# Fitting a Minibinder to Archaeal Ribosomal Protein S9

A surface that mixes exposed hydrocarbon with charged side chains poses a double problem: a binder must cover the nonpolar patches without leaving nearby polar groups cut off from water and unpaired. The site on the archaeal 30S ribosomal protein S9 was such a surface, with leucine, isoleucine and aromatic residues lying among arginines, lysines and glutamates.

Target sequence: MPAGRKLPLTVSASIKTSRANATFKPGKGTIRVNSFSLNAWGTELQRQLAIIPVKLLPDKFKDVDVEINVRGGGPISQARAVMVALARGISRWTRLSGVKKILESYEEHILSGDPRRTEPKKFGGPGPRRRFQKSYR

Starting sequence of the 69-residue minibinder: GQEEEARKYFLRAVQIFVFNPDLPEEEIKEIVEEVKKYGVTKEEKRQLEAVVKDEPDNKSLKIMFELLQ

In silico complex, binder last:
């Protein structure tokens, strides 16, 4: 059965001058950034930004190992690049529209990596305050 | 407990403002007031200052920092 031997998947993300490259392969849920476990990488804020896709989709990350290399830019840009790489990777790894929907309902630009809005937008659905309240439950 | 939850609210607010750099000031104030109810440590204020320096074009983060001084 080839399911446990799925080919590695490589994705990338850039935020400003930061670049993250992530390689997904079948595994046991190990996630590393620059050779550190994600739980030991960077500052607490960087980790909390980077881990968002894993917190949203813990069951999808249980059977993958992810190796991430990130370089350039500042600490926040790097953390966002790691986050986007994880989100893009798990979306492509699973090929499930439900995964993509969950990620984008948390943060609209989580898959695009766009750090800024160029146009004013009216909130047609829950605003950032409602997302603040709901995500904490 | 309560301290762990307070740290979660602070980090969540920073996350929202990282993703929404140009929110209306009124909306930023509402979120920051919720964060204030749980308390913000001196270390978190220093962390936010560093984040603002790393994200100089992010108006939401700058306003959050100003409101927490």
């Amino acid at each position: 059965m080839p399911a446990g031997r799925k080919l590695p998947l490589t994705v990338s993300a850039s935020i400003k001058t930061s670049r993250a490259n992530a390689t997904f392969k079948p595994g046991k849920g190990t996630i590393r950034v620059n050779s550190f476990s994600l739980n030991a990488w960077g500052t607490e804020l960087q980790r909390q930004l980077a881990i968002i896709p894993v917190k949203l989709l813990p069951d999808k990350f249980k059977d993958v190992d992810v190796e991430i290399n990130v370089r350039g830019g500042g600490p926040i840009s790097q953390a966002r690049a790691v986050m986007v790489a994880l989100a893009r990777g798990i979306s492509r790894w699973t090929r499930l529209s439900g995964v993509k929907k969950i990620l984008e309902s948390y943060e609209e630009h989580i898959l695009s990596g766009d750090p800024r809005r160029t146009e004013p937008k009216k909130f047609g659905g829950p605003g950032p305050r409602r997302r603040f309240q709901k995500s904490y439950r | 407990g309560q301290e762990e939850e307070a740290r979660k609210y602070f980090l969540r607010a920073v996350q929202i403002f990282v993703f929404n750099p140009d929110l209306p000031e009124e909306e930023i104030k509402e979120i920051v007031e919720e964060v204030k109810k749980y308390g913000v440590t001196k270390e978190e204020k220093r962390q936010l200052e560093a984040v603002v320096k790393d994200e100089p074009d992010n108006k939401s983060l700058k306003i959050m920092f100003e409101l927490l001084q």

Each effect below reflects how a predicted interface scored, so neither structures nor outcomes were measured.

In the starting model, binder helix 1 lay against target L45, L49, I52 and Y106. Helix 2 met target P128, R129 and F132 near the C terminus, while helix 3 and the following loop reached target I76. Each new design carried one mutation and was compared with the reference, meaning the best design up to that point.

## The charged rim

The mutation E34K, in binder helix 2, scored about level with the starting design. The glutamate had formed a salt bridge with target R129 and rested against target F132. Lysine kept only the F132 contact, and small rearrangements followed elsewhere, including a new contact between binder N20 and target P128. Tolerance of a full charge reversal suggested that this salt bridge contributed little on balance, and E34 was retained.

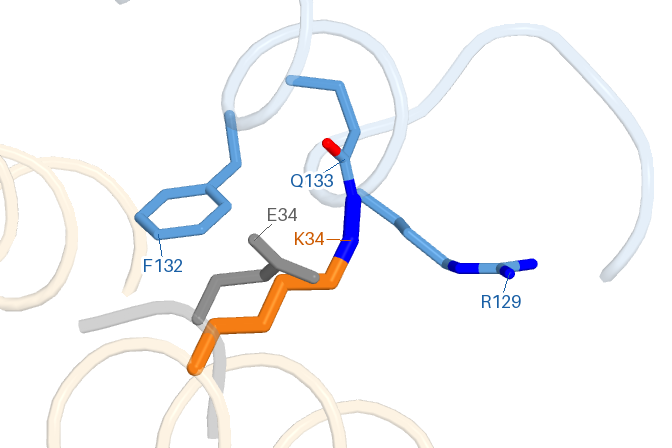
Binder mutation E34K, with the old side chain in gray, the new one in orange, and target R129, F132 and Q133 in blue. The close-ups each come from a single predicted structure, whose polar contacts are dashed; the description keeps to bonds found in a majority of the models.

E55L, in the loop after binder helix 3, scored below the reference and was discarded. Glutamate had paired with target K16 while lying against target I76. Leucine could not supply that charge pairing, which may account for the decline. Its own placement was too uncertain, however, to show what it did instead.

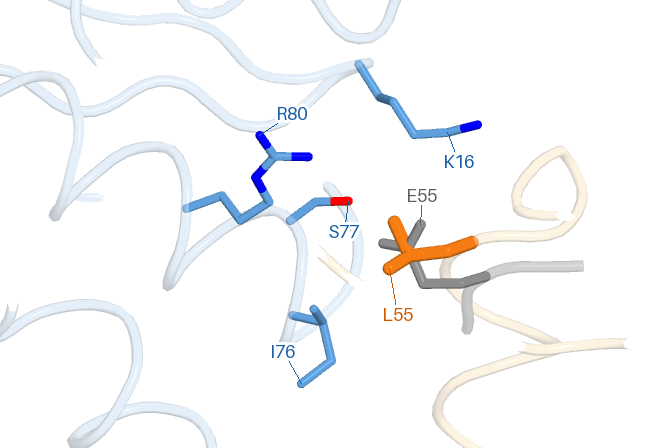
Binder mutation E55L beside target K16, I76, S77 and R80.

## The faces of helices 1 and 2

With Q15I, in binder helix 1, the design scored far above the reference. Glutamine had touched target L49 and I52 and formed a hydrogen bond to target Y106. Isoleucine gave up that bond and settled against target L45, Q48 and L49. Nearby, binder R12 gained a hydrogen bond to the backbone of target F132 and binder A13 came against the same residue, although binder L11 lost contact with target Q48.

A branched hydrocarbon probably suited this leucine-rich patch better than an amide, whose hydrogen bond may not have repaid the cost of shedding water. The Q15I design became the reference.

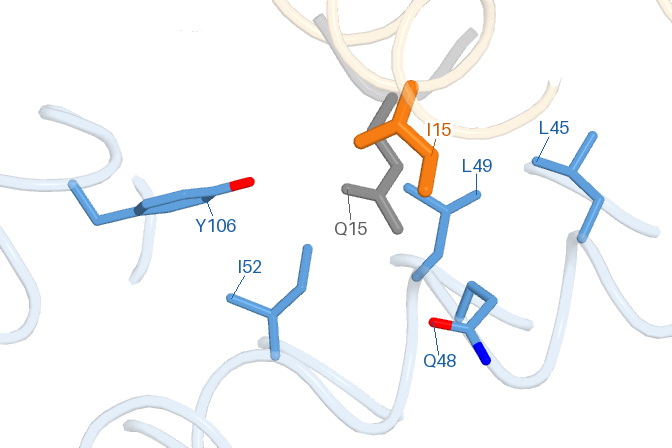
Binder mutation Q15I among target L45, Q48, L49, I52 and Y106.

Shortening the acidic side chain at position 34 of helix 2, E34D, left the standing essentially unchanged. Like lysine before it, aspartate stayed against target F132 and made no salt bridge to target R129. Binder R12 also lost its bond to the target F132 backbone, and binder F19 parted from target R80. Both substitutions at position 34 thus implied that its ion pair was dispensable, and the reference stayed as it was.

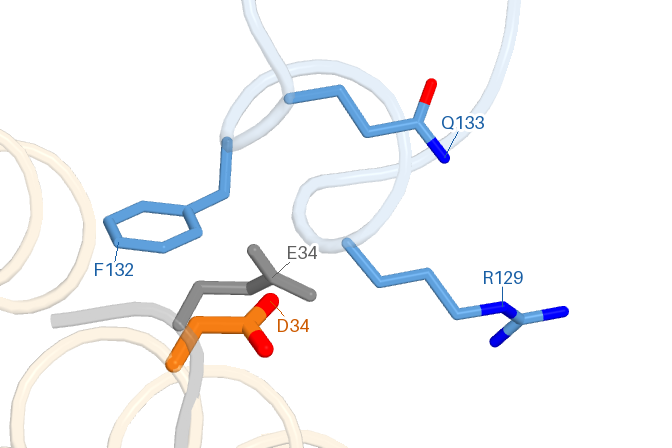
Binder mutation E34D with target R129, F132 and Q133.

K8Q, earlier in helix 1, scored above the reference. The lysine had been sitting near target R137, one positive charge beside another. Neutral glutamine instead formed hydrogen bonds to target E44 and Q48. In addition, binder R7 gained a salt bridge with target E44, and binder L11 regained target Q48. Relief of repulsion and the new polar network could each have contributed. The mutation was carried forward with Q15I.

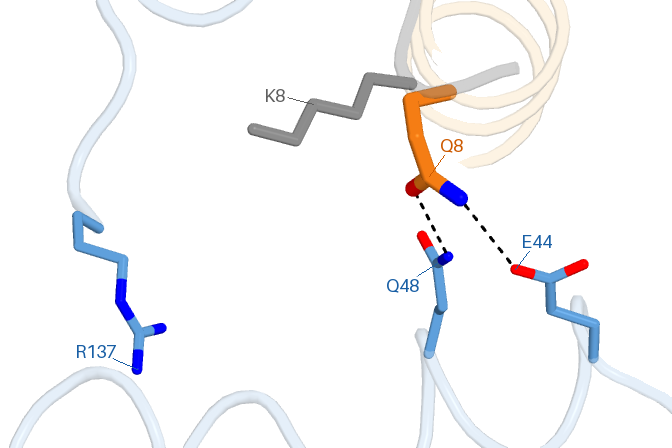
Binder mutation K8Q with target E44, Q48 and R137.

A tyrosine at the same position, Q8Y, put the design far below the new reference. The hydrogen bonds to target E44 and Q48 disappeared, and the ring lay against target K134. Binder L11 again lost target Q48, while binder R12 acquired a bond to the backbone of target R131. Tyrosine can form hydrogen bonds too, but its long, rigid side chain apparently could not present a polar group where the amide had. Q8 was kept.

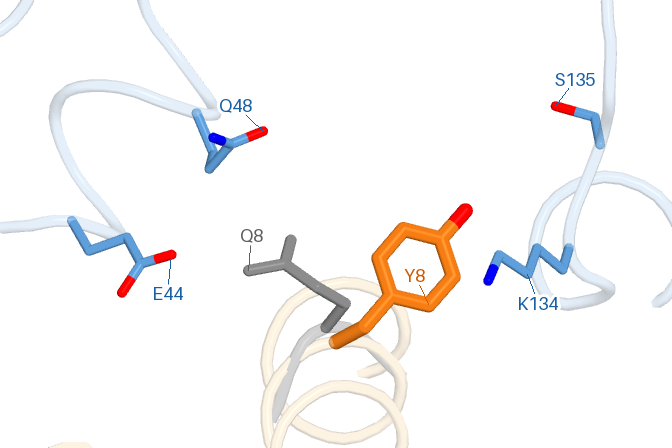
Binder mutation Q8Y with target E44, Q48, K134 and S135.

## The loop between helices 1 and 2

The design carrying D22K scored on a par with the reference and was not adopted. Aspartate at this loop position had no consistent partner on the target, and lysine only grazed target P120. The side chain probably remained mostly in water, where either charge could be accommodated.

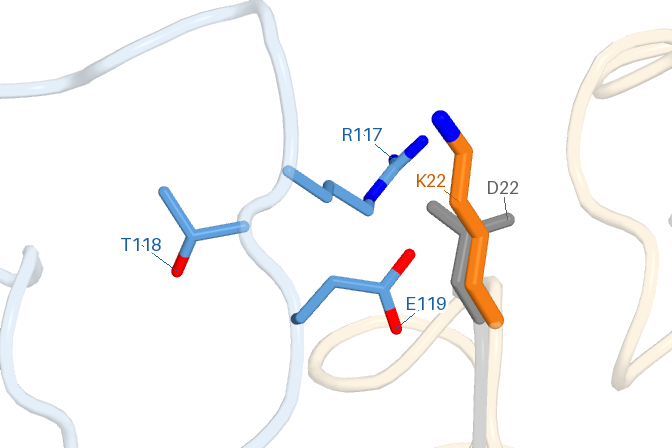
Binder mutation D22K near target R117, T118 and E119.

D22L likewise scored neither above nor below the reference. Where aspartate had made no lasting contact, leucine merely brushed target P120. Added hydrocarbon generally helps only when there is a surface to bury it against, and this position seemed to offer too little. D22 remained.

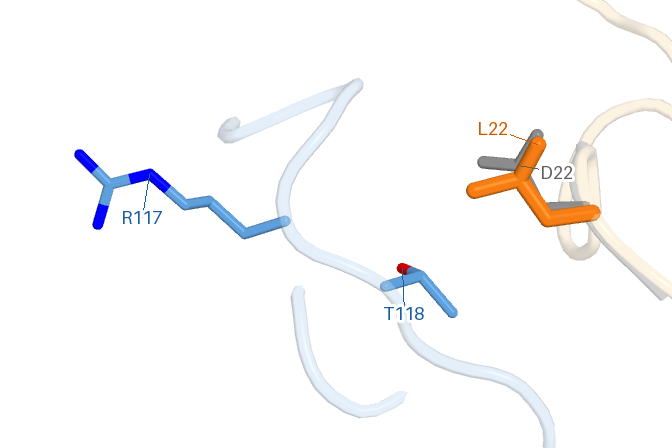
Binder mutation D22L near target R117 and T118.

## The end of helix 3

Lengthening an acidic side chain in helix 3, D54E, gave a design that scored above the reference. In that reference, aspartate had simply leaned on target P75. Glutamate lay along target G74, P75 and I76, forming hydrogen bonds to the backbone of target I76 and S77 and to the S77 side chain. Binder Q47 also reached target L45, while binder E55 lost its contact with target I76.

These hydrogen-bond partners sat at the start of a target helix, where backbone NH groups are typically unpaired and welcome a carboxylate. Because the charge was unchanged, the extra methylene probably helped by providing reach. D54E joined Q15I and K8Q in the reference.

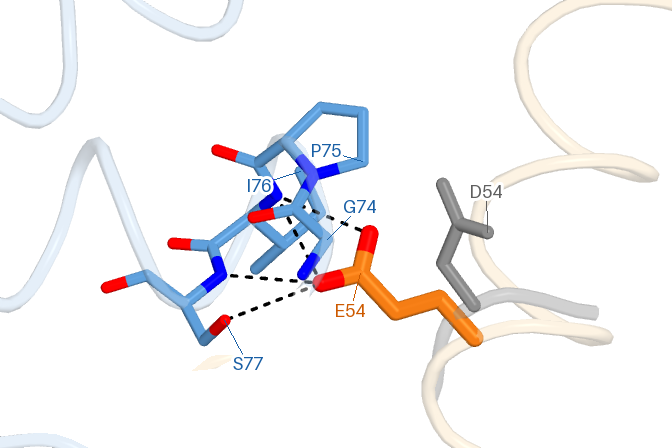
Binder mutation D54E with target G74, P75, I76 and S77.

## The supporting scaffold

T41S, in the loop after binder helix 2, scored about the same as the reference. Neither threonine nor serine engaged the target steadily, so removing a methyl group had no evident bearing on the interface. The mutation was left out.

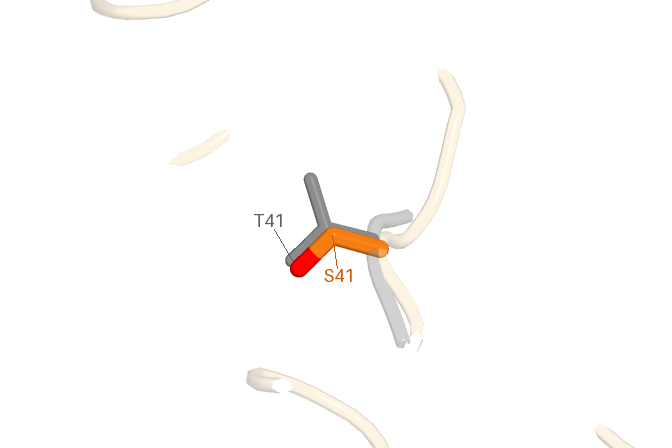
Binder mutation T41S, with no target residue near enough to draw.

In helix 4, I63L made no appreciable difference and was set aside. The position lacked a regular target contact before and after, and the binder appeared to accept either branching pattern.

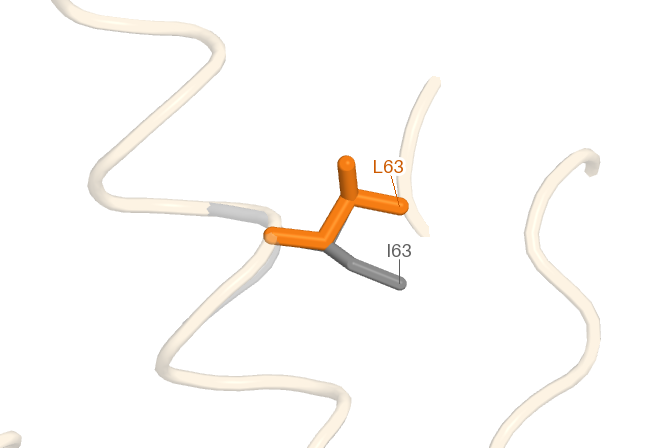
Binder mutation I63L, with no target residue within drawing range.

The N-terminal mutation G1S roughly tied with the reference, so glycine stayed. Neither residue held a contact with the target. Binder Q47 lost its contact with target L45 in this model, which suggested that this interaction was a minor one.

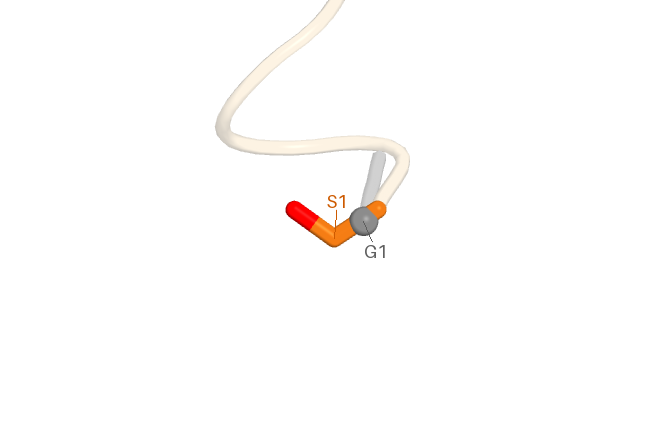
Binder mutation G1S, with the target too distant to be shown.

Trimming a side chain in helix 2 by I28V also produced a level result. Isoleucine had no stable target partner, and the smaller valine found none. The reference kept I28.

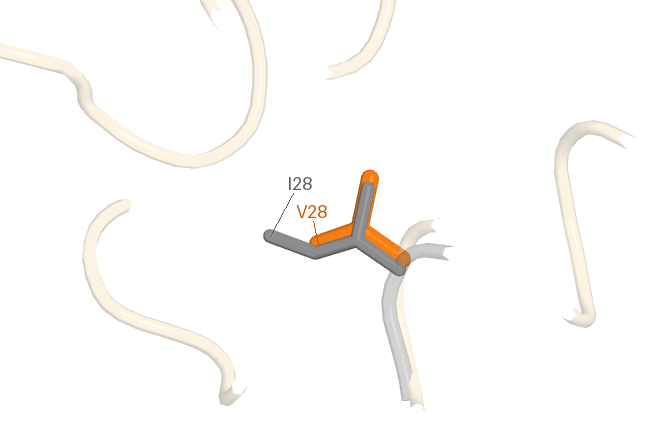
Binder mutation I28V, with no target residue close enough to appear.

E25K, near the start of helix 2, scored much like the reference and was not retained. Neither side chain made a persistent contact with the target. Although the nearby part of the target was rich in basic residues, this charge was presumably too remote to matter.

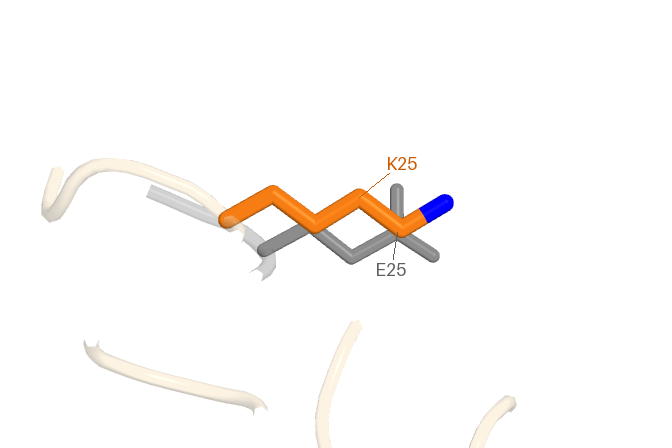
Binder mutation E25K, with no target residue in the immediate vicinity.

## The borders of the contact surface

Neutralizing a helix 2 glutamate with E27Q left the design about even with the reference. Glutamate had skimmed target P128 and R129, whereas glutamine had no dependable contact. Binder N20 and L23 also drew away from target P128, and binder E30 lost its salt bridge with target R129. These peripheral interactions seemed to carry little weight, and the reference was unchanged.

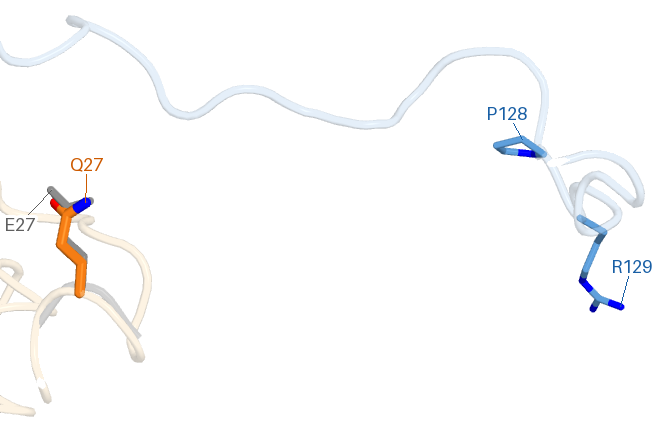
Binder mutation E27Q beside target P128 and R129.

D22E, in the loop after helix 1, scored close to the reference and was passed over. Aspartate lay just within reach of target R117 in the current model, but the longer glutamate formed no steady interaction. Together with the lysine and leucine designs, this pointed to a position largely indifferent to charge and length.

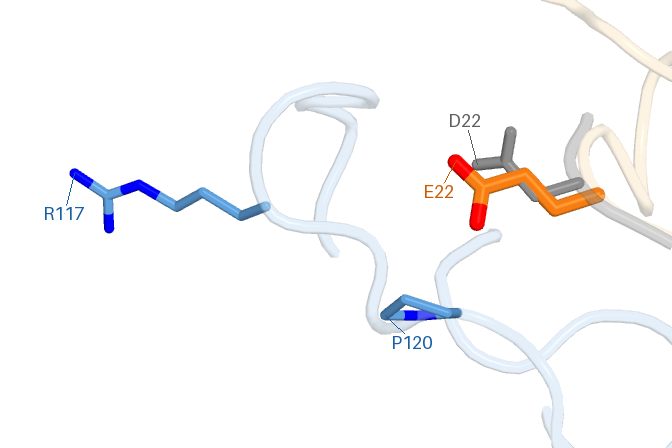
Binder mutation D22E near target R117 and P120.

Removing the side chain at position 8 of helix 1, Q8G, dropped the design below the reference, and glutamine was retained. Glycine could not replace the hydrogen bonds to target E44 and Q48. The salt bridge from binder R7 to target E44 and the contact of binder L11 with target Q48 went as well, as did an unfavorable approach of binder E4 to target E44.

Glycine may also have loosened the helix. However, lysine, tyrosine and glycine all lacked glutamine's hydrogen bonds and all scored below it, making that network the simplest shared explanation.

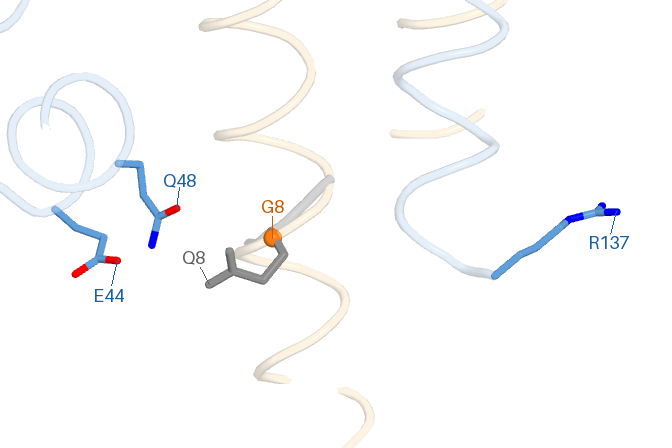
Binder mutation Q8G with target E44, Q48 and R137.

## The interface as a whole

The best design combined Q15I, K8Q and D54E. It scored far above the starting design, and its interface was predicted with confidence.

Final sequence: GQEEEARQYFLRAVIIFVFNPDLPEEEIKEIVEEVKKYGVTKEEKRQLEAVVKEEPDNKSLKIMFELLQ

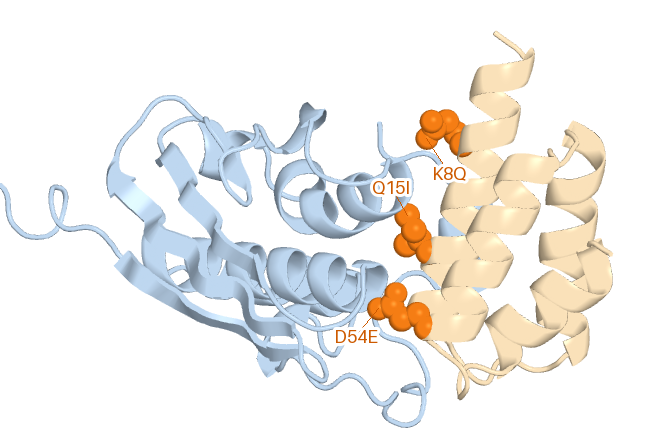
The whole final complex, with the target in pale blue, the binder in pale orange, and side chains that differ from the start as orange spheres.

The predictions favored a nonpolar center on binder helix 1, with isoleucine at position 15 against target L45 and L49. Binder L11, V14, V18 and F19 extended this surface, while binder Y9, I16, I31 and V35 gathered around target F132. These supporting residues were never mutated, so their importance was inferred from modelled contacts alone.

Around that center, the predictions favored polar side chains of suitable reach: a neutral amide at binder position 8 for target E44 and Q48, a glutamate at 54 for the helix start at target I76 and S77, and a glutamate at 55 for target K16. They disfavored lysine, glycine or a bulky tyrosine at 8, glutamine at 15, the shorter aspartate at 54 and leucine at 55. The substitutions tried at binder positions 22, 27 and 34, and those away from the target, brought no predicted gain in binding.